At the center of this binding site sat a tyrosine, a broad aromatic side chain with a polar tip, on a strand of the DUF190 domain-containing protein chosen as the target. The binder was a minibinder of 70 residues, folded as one helix followed by six strands.

Target sequence: MLKESTGTLLRIFIGESDKYEGKNLYRYLTNYLRENEYAGITVLRGITGYGKASIIHSSDLLELSSDLPIVIEITDTEANIEKLKQVFDETGMIGSALITEEKVKIIKYGN

Starting binder sequence: DADIERMRAIAAEFGIRLYPDGTIDVSEEARRRAVWRDGDLEIYAARDGRYLLVVFPNQNQAFLFEAIDQ

Modelled complex:
Amino acid sequence: MLKESTGTLLRIFIGESDKYEGKNLYRYLTNYLRENEYAGITVLRGITGYGKASIIHSSDLLELSSDLPIVIEITDTEANIEKLKQVFDETGMIGSALITEEKVKIIKYGN
Amino acid sequence: DADIERMRAIAAEFGIRLYPDGTIDVSEEARRRAVWRDGDLEIYAARDGRYLLVVFPNQNQAFLFEAIDQ
């Protein structure tokens, strides 16, 4: 039986060398997400950029130096995503990183 | 460079052209296929989410991301 519900896809753009409490931020965050059973976790690494200038800082992504950003995608229930955003607010772990949020349909087959 | 050619091929799948002078052309048809758009930021998910192409058309900038093993 097909079950449909609404979920949220959160994309978090952070620097590969960003730190939280002396630890690498993206490794810390991905471990946190797994340990707290957040669903649908994908990590993407920037591999190249393209443009008219050699390297252009984008205030919407991150200040680009020698590192390209990491994208962490989380697809979960709206409630879990709102809880996660509260954790970010309380800890400040992601600073002013770009975050995008999308409503998605979650489709589960079975009972 | 191999990474740039990969990015060009992925962009072409959406009808996004990366010209040698650094200009980026995003067709209206390509924009309908974006998974997210707001302002000068457009996101395209390619190859079943293995790649993410992030485009800033007004700034003529684009970035390619690749999923890593979990």

That tyrosine was the target's Y50. In the starting design, the binder's I4 and M7 (helix 1), L18 (strand 1) and I24 (strand 2) all rested against it, while the backbones of binder L18, Y19 and A62 formed hydrogen bonds with it. The binder's strand 6 ran along the target stretch from V43 to K52, joined to it by backbone hydrogen bonds, and binder F65 sat among target L44, R45, G46, P69 and V71. On the far side, binder W36 met target T100.

Every structure here was computed, and so was every outcome, by comparing the interface scores a structure prediction model gave to each design; nothing was measured, and whether any of these designs really binds is unknown. Each mutant was built on the baseline, the best design so far, and its swaps were kept only if it was predicted to bind better.

The first mutant carried Q70→I, in the binder's C-terminal loop. The swap was predicted to be neutral for binding. Q70 had only grazed target I41 and T42; I70 lay against target R34 and V43. The added nonpolar contact was probably too far out on the edge to count for much. The baseline stayed as it was.

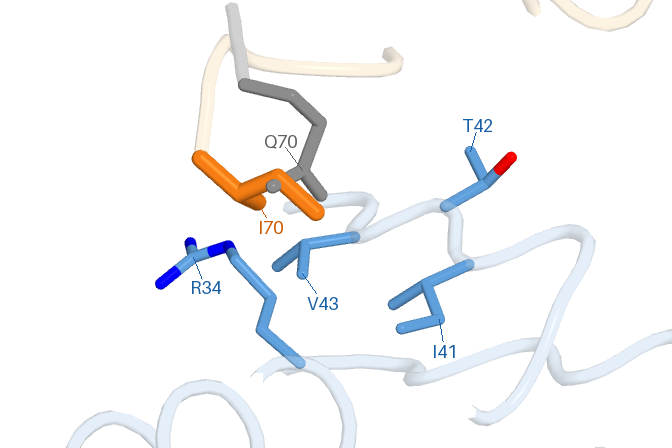
Close-up of Q70→I, with the old side chain in gray, the new one in orange and target residues R34, I41, T42 and V43 in blue. Only one of the repeated predictions is pictured each time, with dashes for its possible hydrogen bonds; some don't hold up in repeat predictions, and the text doesn't count them.

The next mutant combined G49→D in a loop with A62→S and E66→R in strand 6. It was predicted to bind less strongly than the baseline. D49 lost a light touch on target L44, S62 added a side-chain hydrogen bond to the backbone of target Y50, and R66 kept its backbone bonds with target R45 and its contact with I47. One likely contributor was charge: R66 put a positive side chain near the target's own R45, where E66 had been negative. The swaps were not separated.

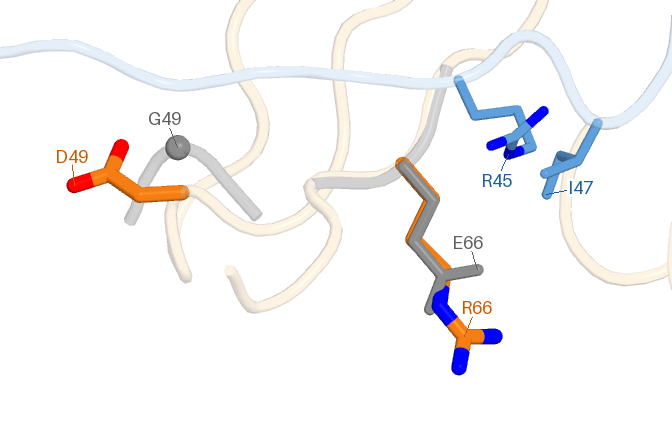
Close-up of E66→R and G49→D, with target residues R45 and I47.

Next came L64→V and E66→V in strand 6, together with Q70→M. What happened to predicted binding with this trio was that it went down. Both valines kept the backbone bonds of the residues they replaced, V64 to target I47 and T48 and V66 to target R45, and both still touched I47. M70 only grazed T42. Valine is smaller than leucine and lacks glutamate's charge, so either strand swap may have cost something, but the contacts did not show which.

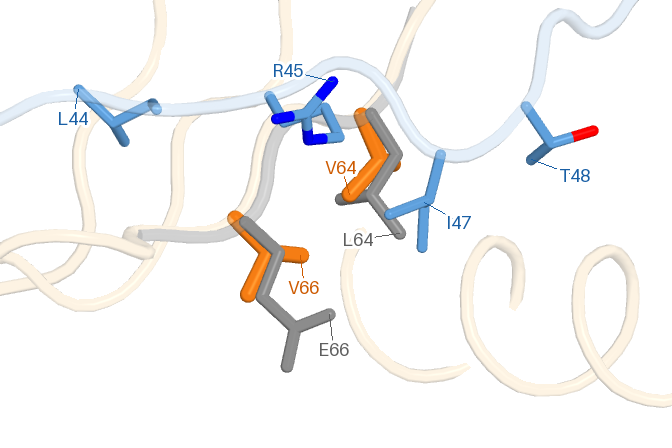
Close-up of L64→V and E66→V, with target residues L44, R45, I47 and T48.

L41→I, in strand 4, was tried alone. It was predicted to be unfavorable for binding. Before and after, the side chain made only light contact with target L98. The two residues are equally nonpolar and differ only in shape, and the contacts did not explain the loss.

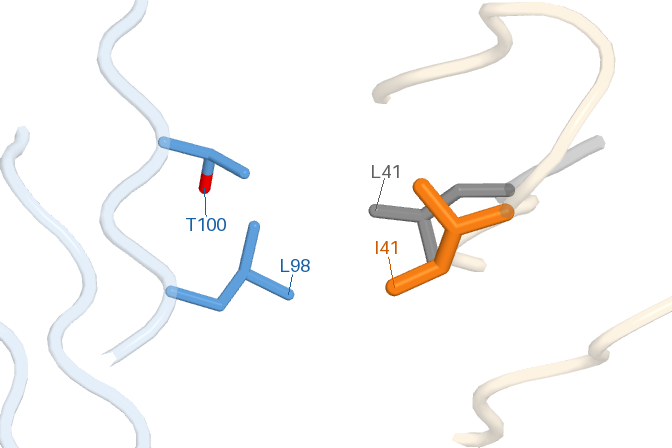
Close-up of L41→I, with target residues L98 and T100.

W36→F, in strand 3, was also a single swap. The mutant was predicted to bind more strongly than the baseline. F36 still lay against target T100, as W36 had, and the neighboring binder L41 now settled against target L98. A plausible reading is that the smaller aromatic ring left more room for its neighbor. This mutant became the new baseline, so F36 was carried forward.

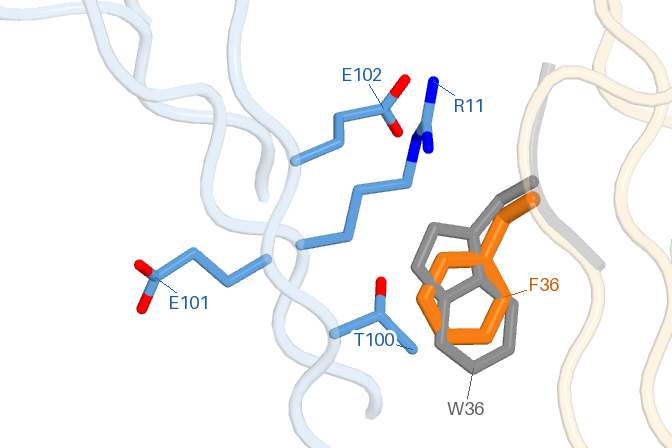
Close-up of W36→F, with target residues R11, T100, E101 and E102.

The following mutant joined L41→M in strand 4, L52→A in strand 5 and E66→D in strand 6. What happened to predicted binding was that it went down, by a large margin. In the baseline, L41 met target L98, L52 lay against target R11 and V71, and E66 bonded through its backbone to R45. The model could not place the mutant reliably, so there were no new contacts to compare. Alanine's loss of bulk at position 52 may have contributed, though the three swaps were never separated.

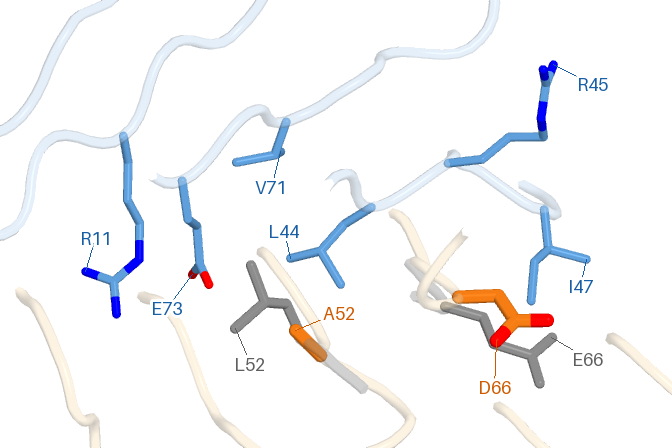
Close-up of E66→D and L52→A, with target residues R11, L44, R45, I47, V71 and E73.

D69→Y lay in the C-terminal loop. It was predicted to be neutral for binding. D69 had no lasting contact with the target, whereas Y69 rested against target I41 and V43 and gained backbone hydrogen bonds with V43. Binder Q70 also moved onto T42. The contacts did not explain why these additions brought no predicted gain.

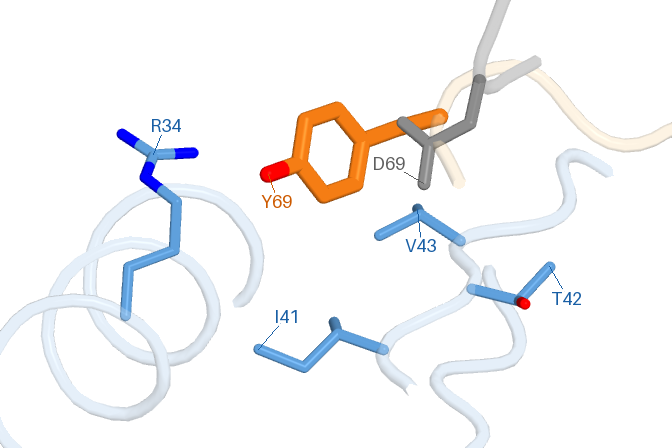
Close-up of D69→Y, with target residues R34, I41, T42 and V43.

Another triple mutant held F36→Q, L52→F and A62→Y. It was predicted to bind far less strongly than the baseline. F36 had touched target T100, L52 had touched R11 and V71, and A62 had bonded through its backbone to Y50. Here too the model gave no dependable placement. Glutamine gave up the aromatic ring at position 36, and tyrosine is much bulkier than alanine at position 62; either could have hurt, and no single swap can be blamed.

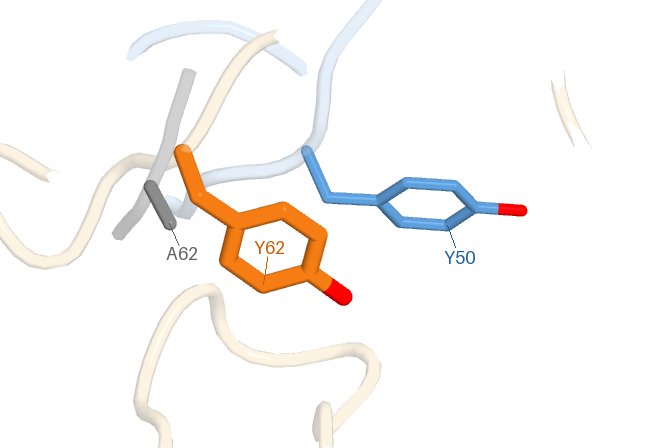
Close-up of A62→Y, with target residue Y50.

R8→E in helix 1, V35→W in strand 3 and Q61→S in strand 6 were tested together. What happened to predicted binding was that it went down. E8 brushed target Y50 much as R8 had. W35 gained contacts with target R11, F13 and T100 and a hydrogen bond to E102, S61 bonded to the backbones of K52 and A53 instead of I55, and binder R47 formed a salt bridge with target E73. Against those gains, binder I24 left Y50, F36 left T100 and L41 left L98. The bulky tryptophan may have crowded out its neighbors.

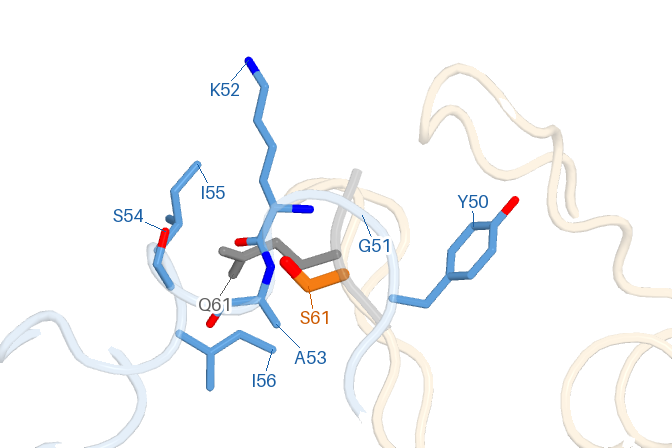
Close-up of Q61→S, with target residues Y50, G51, K52, A53, S54, I55 and I56.

D3→K, near the start of helix 1, was a single swap that reversed the charge. It was predicted to be unfavorable for binding. D3 had lain against target T48, while K3 only skimmed I47 and T48. Binder I4 also lost its contact with T48, and binder N60 its backbone bonds with K52, although F63 picked up L61. The weaker hold around T48 probably mattered.

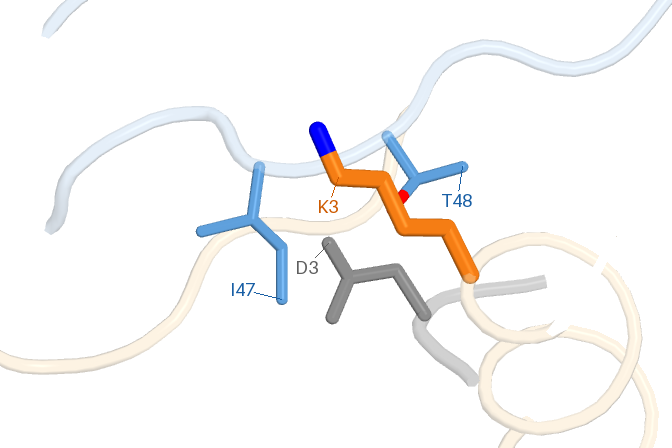
Close-up of D3→K, with target residues I47 and T48.

Next were D3→M, D21→W in a loop and F65→M in strand 6. The mutant was predicted to bind less strongly than the baseline. M3 touched both I47 and T48, W21 lost a slight contact with target K52, and M65 kept most of F65's surroundings, adding target I70 but giving up F13. Elsewhere, binder I4 left Y50, L41 left L98 and I43 left F13. Replacing the aromatic ring at position 65 may have been part of the cost, but the swaps were not tested apart.

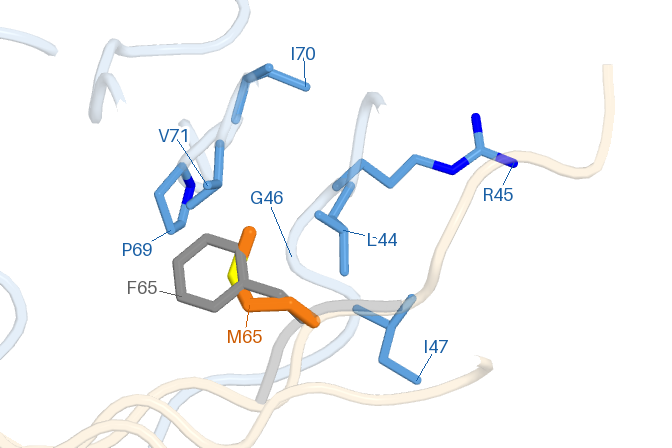
Close-up of F65→M, with target residues L44, R45, G46, I47, P69, I70 and V71.

F63→M, also in strand 6, was made alone. What happened to predicted binding was that it stayed put. F63 had rested on target G49, and M63 rested on P69 instead, while binder I43 lost its contact with F13. Methionine is also large and nonpolar, which may be why it served as well.

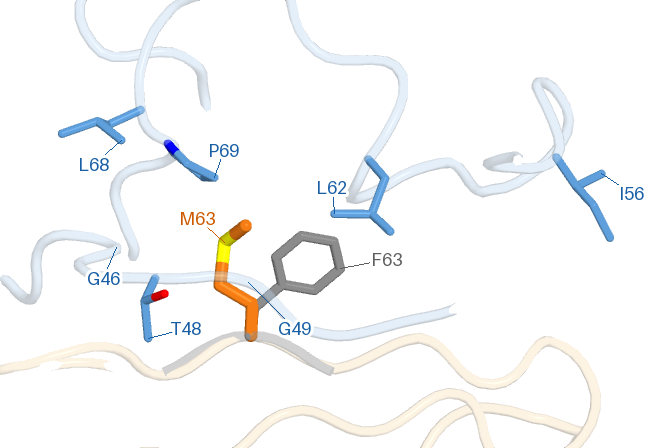
Close-up of F63→M, with target residues G46, T48, G49, I56, L62, L68 and P69.

The same position then took F63→Y. This swap was predicted to be neutral for binding. Y63 left G49 for target L61. It kept the aromatic ring and added a polar group, a change this part of the site seemed to tolerate.

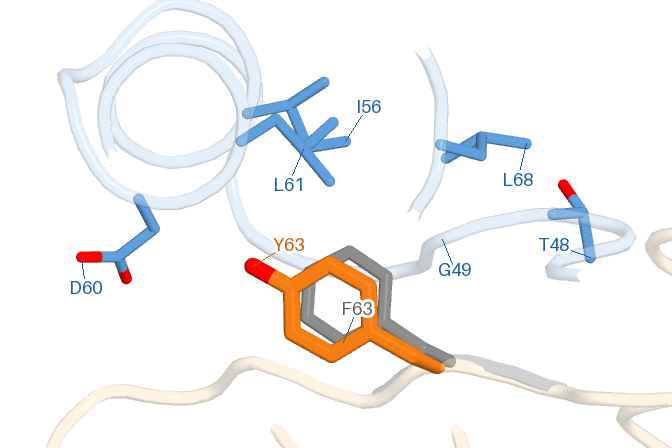
Close-up of F63→Y, with target residues T48, G49, I56, D60, L61 and L68.

A further triple mutant had I24→L in strand 2, with N60→G and A62→V in strand 6. It was predicted to bind less strongly than the baseline. L24 lost I24's contact with target Y50, and G60 traded backbone bonds with K52 for faint touches on Y50, G51 and K52. V62 kept its backbone bonds with Y50, and binder I4 lost T48. The thinner cover over Y50 and T48 probably contributed, whichever swap caused it.

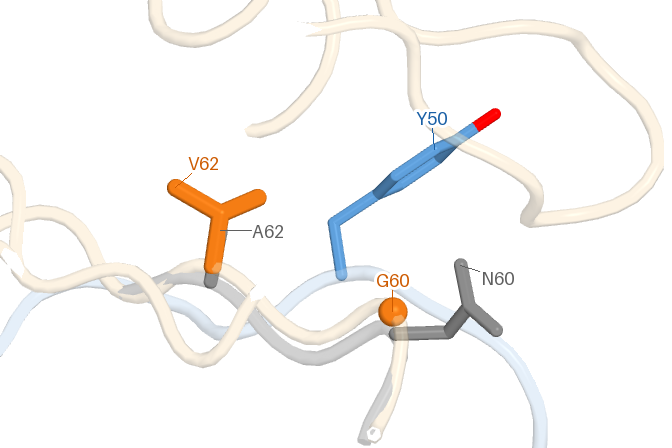
Close-up of A62→V and N60→G, with target residue Y50.

I4→L in helix 1, Y19→R in strand 1 and D25→T in strand 2 came as a set. What happened to predicted binding was that it went up. L4 stayed on Y50 but gave up T48, R19 kept its backbone hydrogen bond to Y50, and T25, like D25, had no lasting contact. Binder T23 gained a backbone hydrogen bond to Y50, while N60 lost its bonds with K52. The contacts did not clearly explain the gain, nor which swap supplied it. All three were carried forward in the new baseline.

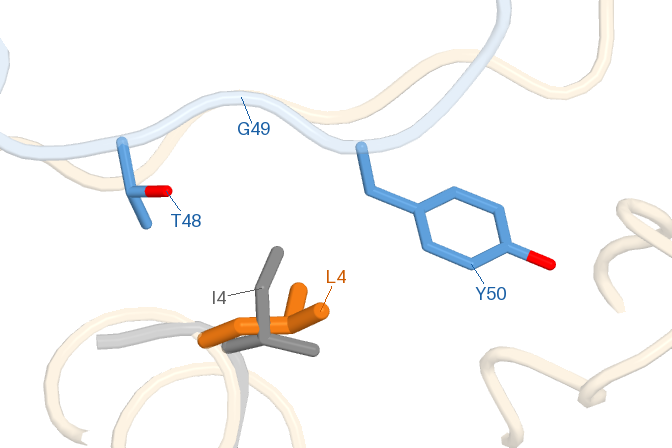
Close-up of I4→L, with target residues T48, G49 and Y50.

I43→D in strand 4, Y51→T in strand 5 and Q59→L in a loop followed. Together they were predicted to be unfavorable for binding. I43 had rested on target F13, but D43 only grazed T100. T51 lost light touches on L44 and I47, and L59 lost one on L61. Binder R47 gained a salt bridge with target E73, and L52 exchanged V71 for L44. A charged aspartate in place of a nonpolar residue facing F13 was a likely cost, though not an isolated one.

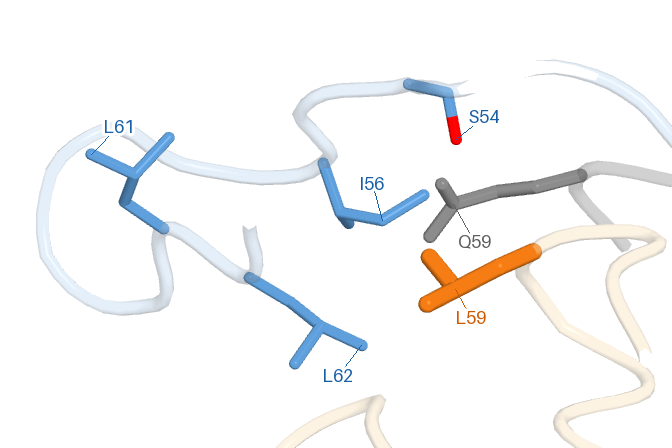
Close-up of Q59→L, with target residues S54, I56, L61 and L62.

P20→A sat in a loop after strand 1. The mutant was predicted to bind as strongly as the baseline. Neither side chain had a lasting contact with the target, which fits the unchanged result.

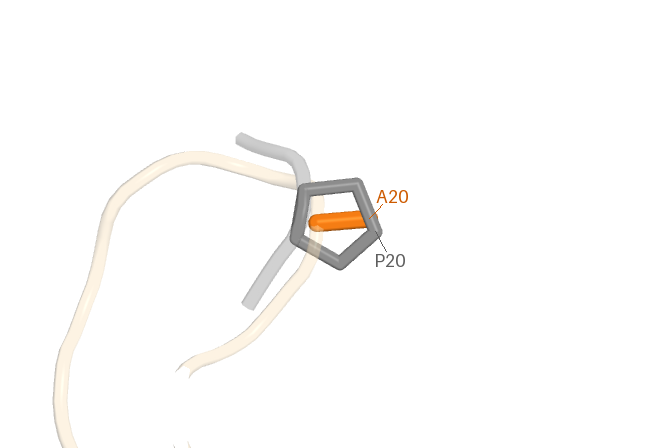
Close-up of P20→A, with no target residue near enough to be drawn.

D3→E was then combined with L64→V and F65→L. What happened to predicted binding was that it went down steeply. E3 only skimmed I47 and T48, V64 kept its backbone bonds, and L65 lost F13 while gaining target I70. Binder L52 moved from R11 to L44, and E66 lost I47. The smaller side chains in strand 6 may have loosened the fit, but their shares could not be told apart.

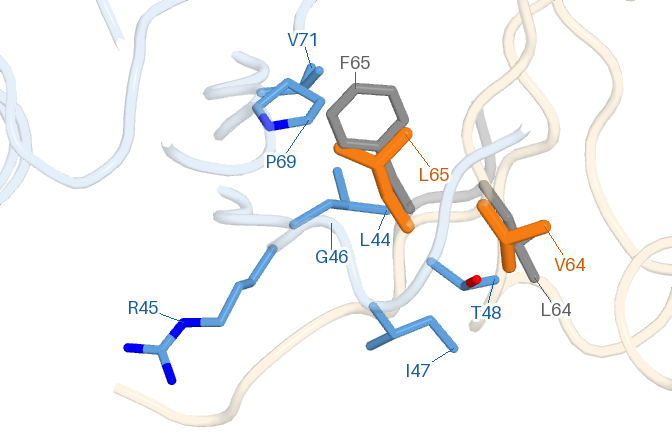
Close-up of F65→L and L64→V, with target residues L44, R45, G46, I47, T48, P69 and V71.

Q59→E added a negative charge in the loop before strand 6. It was predicted to be neutral for binding. Q59 had slightly touched target L61, and E59 lay against I55 instead. One modest contact replaced another, which may be why little changed.

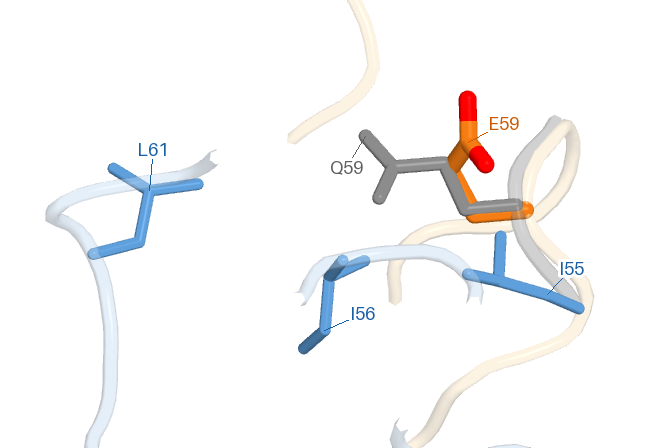
Close-up of Q59→E, with target residues I55, I56 and L61.

The best design overall was therefore the mutant with I4→L, Y19→R and D25→T added to W36→F, and it was predicted to bind better than the starting design.

Final binder sequence: DADLERMRAIAAEFGIRLRPDGTITVSEEARRRAVFRDGDLEIYAARDGRYLLVVFPNQNQAFLFEAIDQ

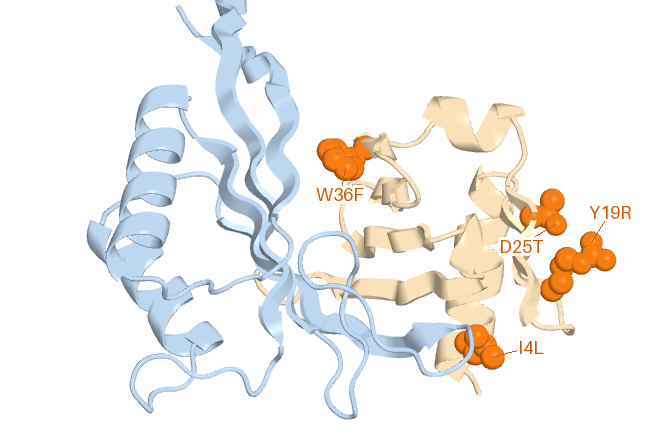
The whole final complex, with the target in pale blue, the binder in pale orange and the side chains that differ from the start as orange spheres.

What this target wants, as far as the predictions go, is a nonpolar cover over Y50, supplied by binder positions 4, 7, 18 and 24, beside a strand that pairs with its 43–50 stretch through the backbones of positions 62, 64, 66 and 68. At position 3 they favor keeping aspartate near T48: lysine alone was worse, and methionine and glutamate appeared only in weaker combinations. At 36 they favor phenylalanine over tryptophan, and at 41 leucine over isoleucine. Phenylalanine at 65, among L44, R45, G46, P69 and V71, and leucine at 52, near R11 and V71, look worth keeping, as do leucine at 64, glutamate at 66 and alanine at 62, but every change at these five positions came in company, so that advice is tentative. So is the case against a charge at 43, facing F13. Positions 20, 63 and 69 accepted the single swaps tried, as did 59 with glutamate and 70 with isoleucine, which leaves them freer for other needs. The predictions give no reason to expect that extra contacts at the edge will make up for disturbing the center.